# Side-chain replacements in a minibinder against a bacterial choline transporter

The target was the high-affinity choline transport protein of Enterobacteriaceae, a BCCT-family transporter; the sequence used may represent just one domain.

Target sequence: MYKSLKVEDYRRESANRDTAPRPLGLQDRLSWKKRLSRLMNYPGTRYTKQMMETVCYPAMEEVAQELRLRGAYVELKSLPPEEGQQLGHLDLLVHMGEEQNFVYQIWPQQYSVPGFTYRARSGKSTYYRLETFLLEGSQGNDLMDYSKEQVITDILDQYERHLNFIHLHREAPGHSVMFPDA

Starting binder, 68 residues: MSKSKLKKQVKRYIDILEKQPDSPPMKYIFIFLFKISKKSAKEAYKVAKARGNKKLMKWAKEAYKEAQ

In silico complex, binder last:
């Protein structure tokens, strides 16, 4: 889980002021409590759907719009639930011509609430994680309770890694890729 | 794209995707990648068949139906 606040920004601001350090605000003291709350939260279908509609999809839309303005061919889809499922998923595809396309999926995955936590809640036996999937599979993260900016950051981090991979393959044209064909 | 470049690109995608679980997220990624053209979906089928991978053969047929 990545937080967007940079320590350098805080330190630079402190160095540019008088010698008295600024008191930390309420937001700083609450950030670890919010993190802990996320780890102990077991969101249901309605909450997860709201996250997808009001945070995840708008974040993907902003990234798609900016890429399209810069000439990229981008598909963004919100897919309906499959039969027997309550939630759909979100797909972002950036076409890269002859290069490997970039794919970013947000897919709600359903899990059983661990038995050791049942005493804190009654009536819930399952919950959702908002997991991301790339060509290489699940990324093992959970976007639940991310801000729109945090989701944008995750998309761009993955896209940057993808672009770096493409550039490395372009610079070694006479040899097989790092992993030979199996 | 040349036929040789297409074959290399498809083989590279299949090398990665055959290692992934048979799951809806991975199926949808496969479909998005190979629905770009009927040529790419057809080549994906050929590679999957040569490797005996029934899962990917089925997914390639679905991508072919959605392809331009």
């Amino acid at each position: 889980m990545y937080k967007s606040l940079k320590v350098e920004d805080y330190r630079r601001e402190s160095a540019n002021r008088d010698t008295a350090p600024r008191p930390l605000g309420l937001q700083d003291r609450l950030s670890w409590k919010k993190r802990l709350s996320r780890l102990m939260n077991y969101p249901g279908t309605r909450y997860t759907k709201q996250m997808m509609e009001t945070v995840c999809y708008p974040a993907m839309e902003e990234v798609a719009q900016e890429l399209r303005l810069r000439g990229a061919y981008v598909e963004l889809k919100s897919l309906p639930p499959e039969e027997g499922q309550q939630l759909g998923h979100l797909d972002l595809l950036v076409h890269m011509g002859e290069e490997q396309n970039f794919v970013y999926q947000i897919w709600p995955q359903q899990y059983s609430v661990p038995g050791f936590t049942y005493r804190a809640r009654s009536g819930k036996s399952t919950y959702y994680r908002l997991e991301t999937f790339l060509l290489e599979g699940s990324q093992g993260n959970d976007l639940m309770d991310y801000s729109k900016e945090q989701v944008i950051t995750d998309i761009l981090d993955q896209y940057e890694r993808h672009l770096n991979f493409i550039h490395l393959h372009r610079e070694a044209p006479g040899h097989s890729v790092m992993f030979p064909d199996a | 794209m040349s036929k040789s470049k297409l074959k290399k690109q498809v083989k590279r995608y299949i090398d990665i995707l055959e290692k992934q679980p048979d799951s809806p997220p991975m199926k949808y990624i496969f479909i998005f990648l190979f629905k770009i053209s009927k040529k790419s979906a057809k080549e994906a089928y050929k590679v999957a068949k040569a490797r005996g991978n029934k899962k990917l053969m089925k997914w390639a047929k679905e991508a072919y139906k959605e392809a331009q």

The site spanned target strands carrying Asp91, Val103, Gln105 and Trp107, and loops carrying Glu98, Gln100 and Leu135. The binder's first helix lay against the loops, and its second mainly against the strands. All structures and outcomes here were computed, and none was measured.

Each round was built on the running best and compared with it. Residues below belong to the binder unless identified as the target's.

## Round 1: glutamine in place of Tyr13, serine in place of Ile16, tyrosine in place of Ile29

This variant came out far behind in the prediction. All three original side chains had rested on target Leu135, and Ile29 also met target Val103 and Phe133. The variant could not be placed reliably, so lost hydrophobic packing was only a plausible explanation.

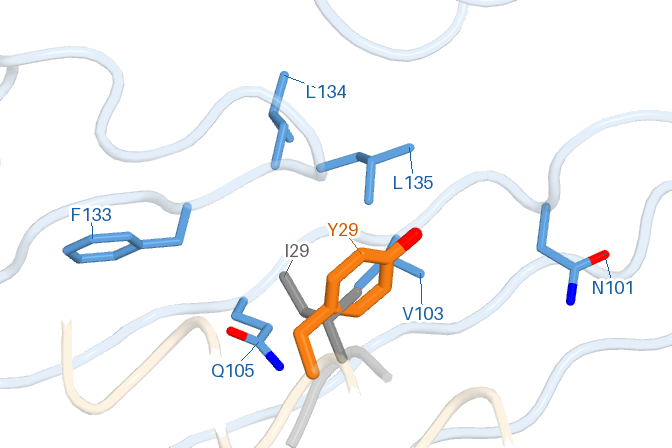
Tyrosine (orange) in place of Ile29 (gray), with target Val103, Gln105 and Leu135 (blue). Dashes in these pictures mark polar contacts in a single prediction; the description keeps to bonds found in a majority of the models.

## Round 2: arginine in place of each of Tyr13, Pro25 and Ile36

Predicted affinity decreased sharply. Tyr13 had lain against target Leu135, Pro25 against target Trp107 and Phe133, and Ile36 against target His95. Long, charged side chains may have suited these packing roles poorly, but no dependable structure emerged to check.

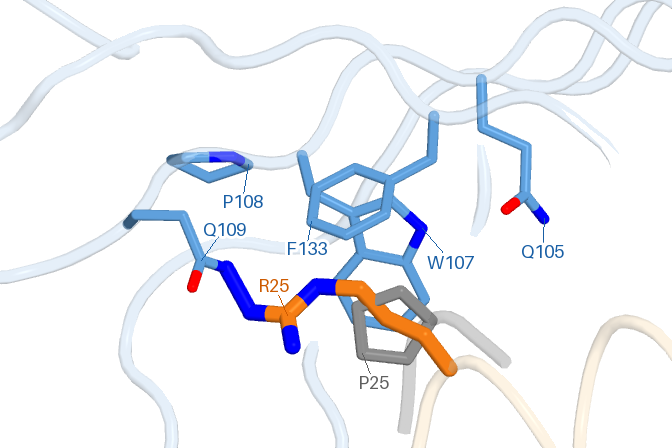
Arginine in place of Pro25, with target Trp107 and Phe133.

## Round 3: glutamate in place of both Gln20 and Ile36, isoleucine in place of Pro25

By the model, this design was far less likely to bind, and its placement was uncertain. Gln20 had hydrogen-bonded to the backbone of target Glu136. Glutamate lacks the amide donor and might repel that acidic neighbour, though either other replacement could also have been responsible.

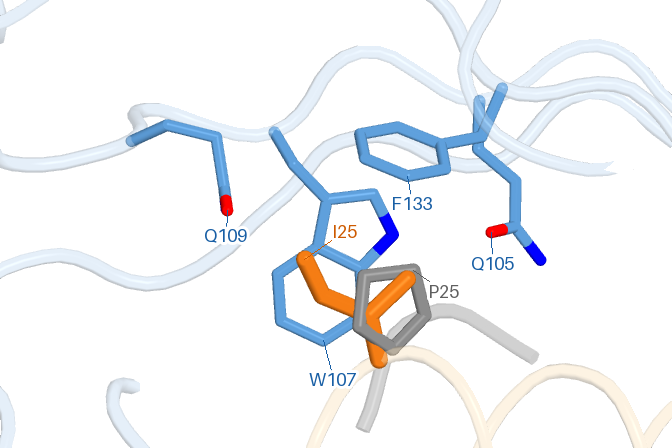
Isoleucine in place of Pro25, with target Gln105, Trp107 and Phe133.

## Round 4: asparagine in place of Lys5

The replacement was predicted to be tolerated, without gain, and was not kept. A salt bridge to target Glu98 became a hydrogen bond, suggesting that a neutral polar partner served about as well.

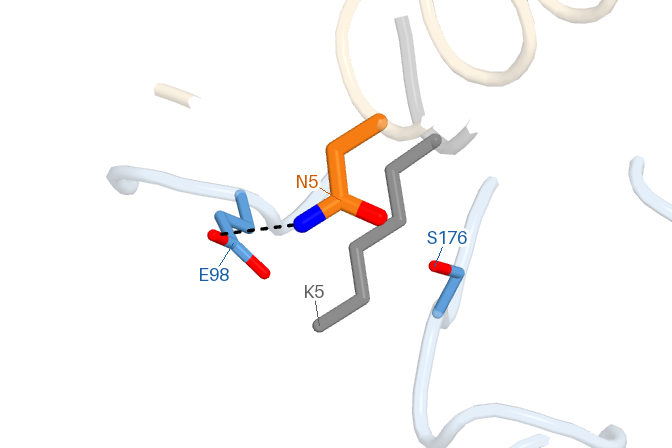
Asparagine in place of Lys5, with target Glu98 and Ser176.

## Round 5: glutamine in place of Arg12, valine in place of Leu17

Together these were expected to reduce affinity. Arg12 had only grazed target Gln100 and Phe165, while Leu17 had leaned on target Leu135. Valine may have been too short to do likewise, but the variant's modelled position was unreliable.

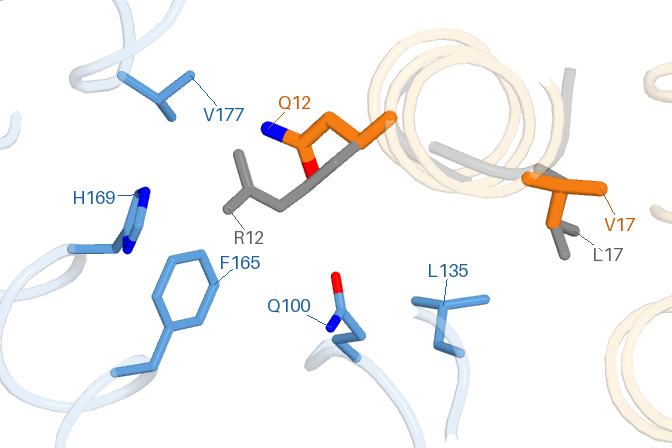
Glutamine in place of Arg12 and valine in place of Leu17, overlaid on the earlier design's pose, with target Gln100, Leu135 and Phe165.

## Round 6: glutamate in place of Arg12

Predicted affinity hardly moved, and the starting design remained the running best. Glutamate made no lasting target contact. Indifference to a charge reversal here pointed to Leu17 as the likelier source of the previous loss.

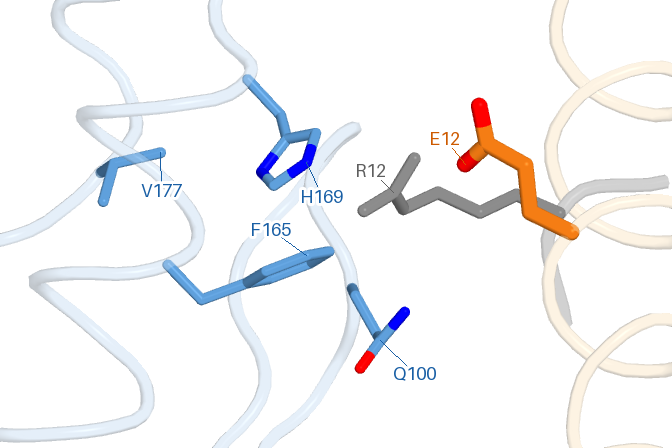
Glutamate in place of Arg12, with target Gln100 and Phe165.

## Round 7: arginine in place of Tyr28

Arginine came out ahead in the prediction and was carried forward. Tyrosine had hydrogen-bonded to target Glu82 and touched target Leu79, His89 and Trp107. Arginine stayed against both rings and formed a salt bridge with target Glu82. Its flat, positively charged tip probably suited this mixture of aromatic and acidic neighbours.

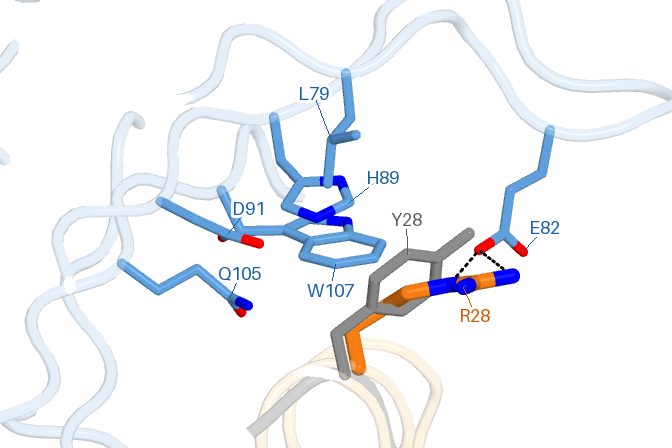
Arginine in place of Tyr28, with target Glu82, His89 and Trp107.

## Round 8: threonine in place of Ile29, leucine in place of Ile36, phenylalanine in place of Leu56

The combination was predicted to be damaging and was dropped. Thr29 gained a hydrogen bond to target Gln105 but gave up packing with target Val103, Phe133 and Leu134. Leu36 still met target His95, and position 56 stayed off the interface. Leu33 also lost target Val103, so thinner hydrophobic packing may have outweighed the new bond.

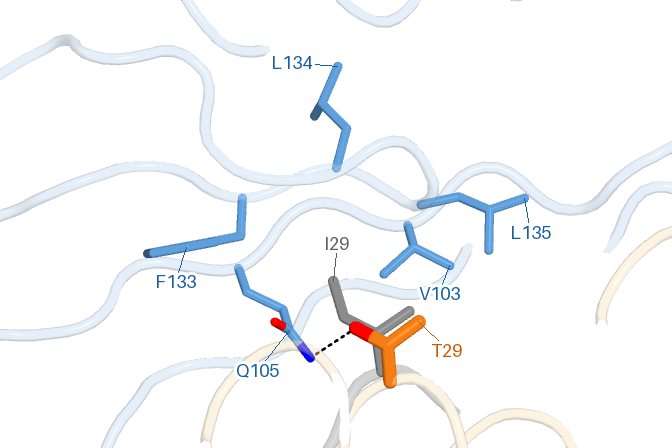
Threonine in place of Ile29, with target Val103, Gln105 and Leu135.

## Round 9: arginine in place of Met26, tyrosine in place of Arg28, leucine in place of Phe32

Predicted affinity increased, making this the running best. Position 26 let go of target Gly137, and Tyr28 recovered its hydrogen bond to target Glu82. Leu32 kept target Asp91 and Leu93 but not Lys77. Elsewhere, Gln20 moved its hydrogen bond from the backbone of target Glu136 to that of target Leu135. These contacts did not explain the gain, and no single replacement could be credited.

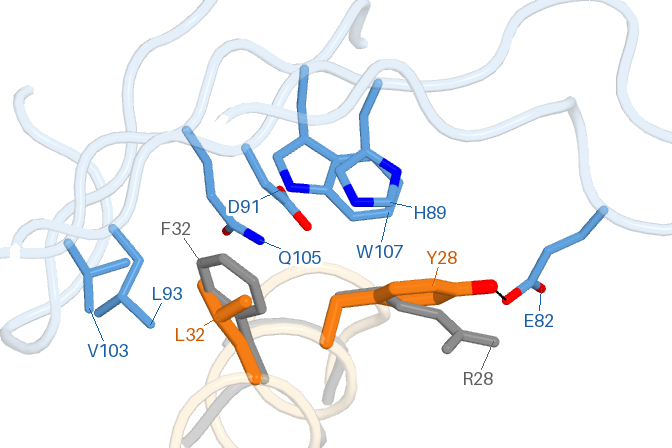
Tyrosine in place of Arg28 and leucine in place of Phe32, with target Glu82, Asp91, Leu93 and Trp107.

## Round 10: lysine in place of Arg12

The prediction was about level, so Arg12 stayed. Arginine had no persistent contact in this design, and lysine merely brushed target Gln100, again suggesting a peripheral position.

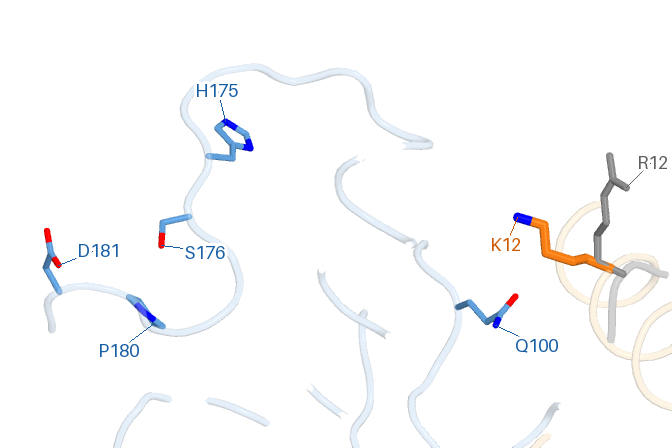
Lysine in place of Arg12, with target Gln100 and His175.

## Round 11: arginine in place of Tyr28, threonine in place of Ile29

This pair was predicted to be advantageous, and both entered the running best. Arg28 now formed its salt bridge with target Asp91 and lay against target His89, Gln105 and Trp107. Thr29 lost target Val103 but kept target Leu135 and hydrogen-bonded to target Gln105, which Leu32 also reached.

The pair plausibly matched the polar middle of the strands. Threonine had also appeared in a losing combination, so its own contribution remained unclear.

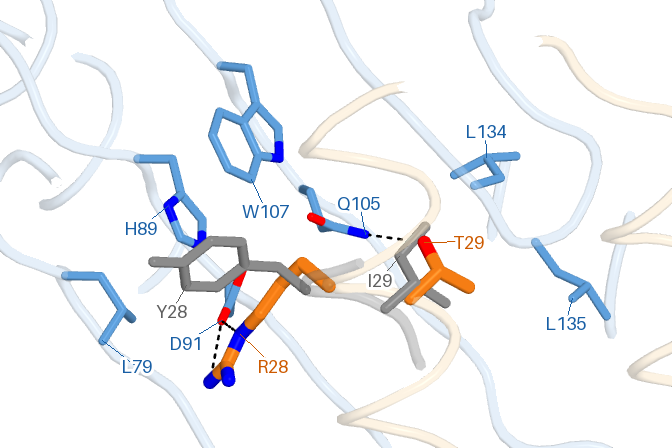
Arginine in place of Tyr28 and threonine in place of Ile29, with target Asp91, Gln105, Trp107 and Leu135.

## Round 12: phenylalanine in place of Leu33

A large decrease in predicted affinity followed. Leucine had sat on target Val103, whereas the ring met target Gln100 and Leu135. Lys5 lost its salt bridge to target Glu98, and Gln9 its hydrogen bonds to the backbone of target Glu98 and Glu99. The extra bulk may have pushed the first helix and that loop apart.

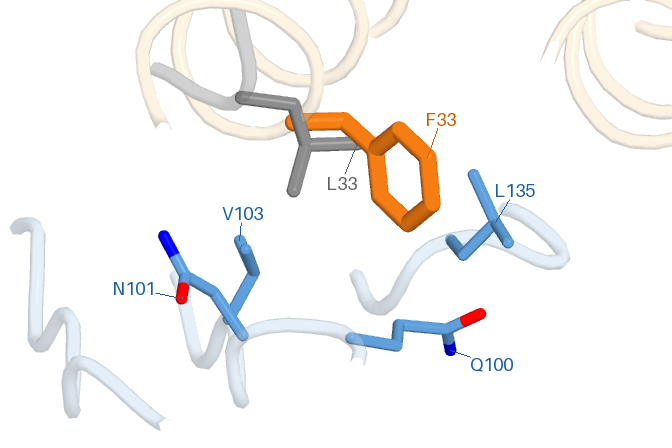
Phenylalanine in place of Leu33, with target Gln100, Val103 and Leu135.

## Round 13: valine in place of both Ile16 and Leu33

The double replacement fell far behind in the prediction. Val16 still rested on target Leu135, but Val33 only skimmed target Asn101, Val103 and Leu135. Insufficient reach at position 33 seemed the likelier cause, although valine also favors helices less than leucine does.

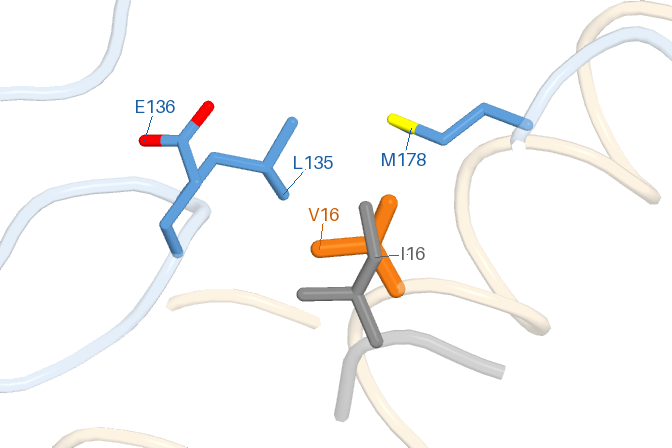
Valine in place of Ile16, with target Leu135 and Glu136.

## Round 14: tyrosine in place of Arg28

Restoring tyrosine was expected to reduce affinity greatly. It hydrogen-bonded to target Glu82 and kept target His89 and Trp107, but the salt bridge to target Asp91 disappeared, as did that between Lys35 and target Glu75. With round 7, this isolated a preference for arginine, probably for its charge, and suggested that round 9 had advanced despite its tyrosine.

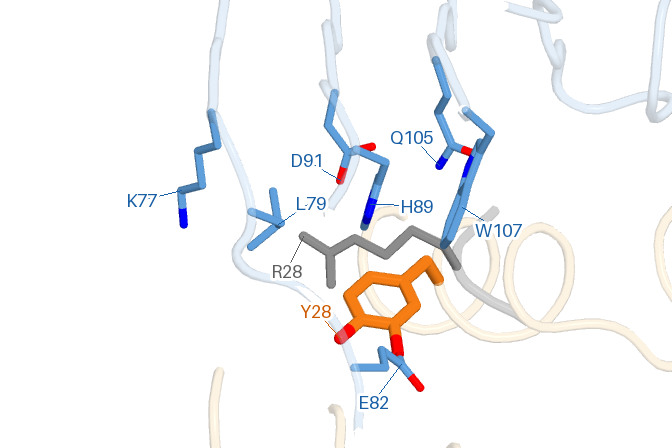
Tyrosine in place of Arg28, with target Glu82, His89, Asp91 and Trp107.

## Round 15: methionine in place of Leu32

By the model, binding was about equally likely, and leucine was retained. Methionine kept target Asp91 and Gln105 and added target Leu93 and Val103, while Leu33 lost its hold on the latter. Packing appeared to have been redistributed with little net benefit.

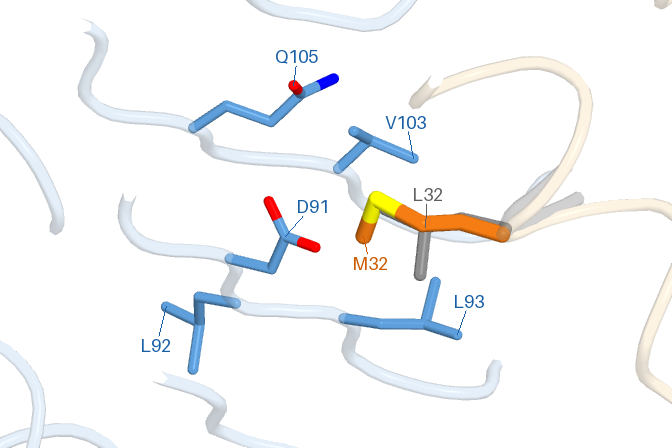
Methionine in place of Leu32, with target Asp91, Leu93, Val103 and Gln105.

## Round 16: lysine in place of Tyr13

Lysine was predicted to be severely damaging. Tyrosine had packed against target Gln100 and Leu135 and hydrogen-bonded to the backbone of target Asn101. Lysine scarcely reached target Gln100, and Gln9 lost its bond to the backbone of target Glu99. A flexible chain apparently could not stand in for a rigid ring bridging two loops.

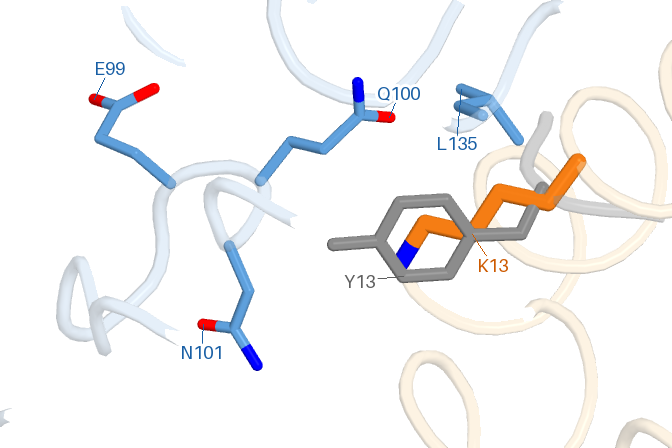
Lysine in place of Tyr13, with target Gln100, Asn101 and Leu135.

## Round 17: glutamine in place of Leu17, alanine in place of Arg28

Predicted affinity dropped steeply, and no trustworthy arrangement was found. Glutamine put a polar group where leucine had met target Leu135, and alanine could not pair with target Asp91. Either or both could have accounted for the loss.

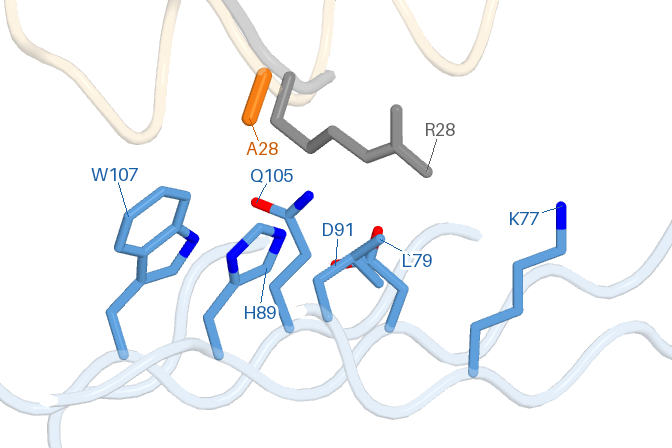
Alanine in place of Arg28, with target His89, Asp91 and Trp107.

## Round 18: alanine in place of Leu33

The model made this variant much less likely to bind. Alanine lost target Val103 and made only glancing contact with target Asn101 and Leu135. Since phenylalanine and the valine-containing variant had also fared badly, this position seemed to need leucine's size and shape as well as its hydrophobicity.

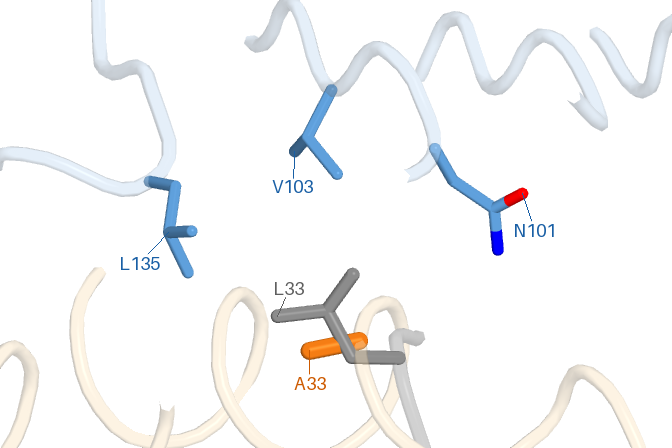
Alanine in place of Leu33, with target Asn101, Val103 and Leu135.

## The overall best design

The design from round 11 finished far ahead of the start in the prediction. It carried arginine in place of both Met26 and Tyr28, threonine in place of Ile29 and leucine in place of Phe32, and its interface was modelled with confidence.

Final sequence: MSKSKLKKQVKRYIDILEKQPDSPPRKRTFILLFKISKKSAKEAYKVAKARGNKKLMKWAKEAYKEAQ

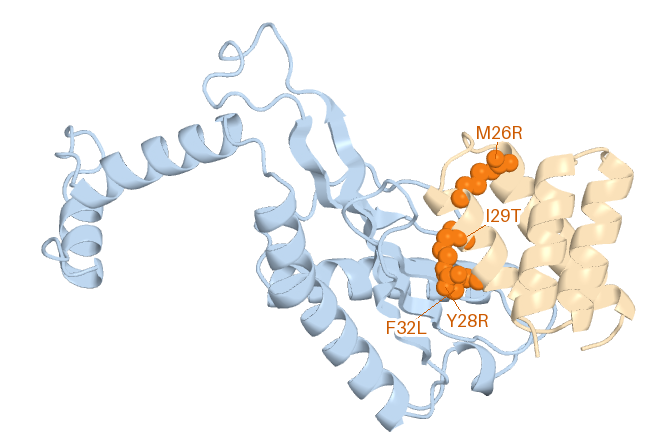
The whole final complex, with the target pale blue, the binder pale orange and side chains that differ from the start as orange spheres.

## What this target wanted from a binder

Over the strands, the predictions favored arginine at position 28, paired with a target carboxylate and lying against target His89 and Trp107, and leucine at 33 on target Val103. Leucine and methionine served similarly at 32. The best design also had Pro25 against target Trp107 and Phe133 and Thr29 bonded to target Gln105, though neither position was varied alone.

At the loops, the predictions favored tyrosine at 13 and, less certainly, hydrophobic side chains at 16 and 17 around target Leu135. Position 12 accepted either charge, and position 5 a neutral amide.

The clearest choices to avoid, by the model, were tyrosine at 28, lysine at 13, and a much smaller or aromatic side chain at 33.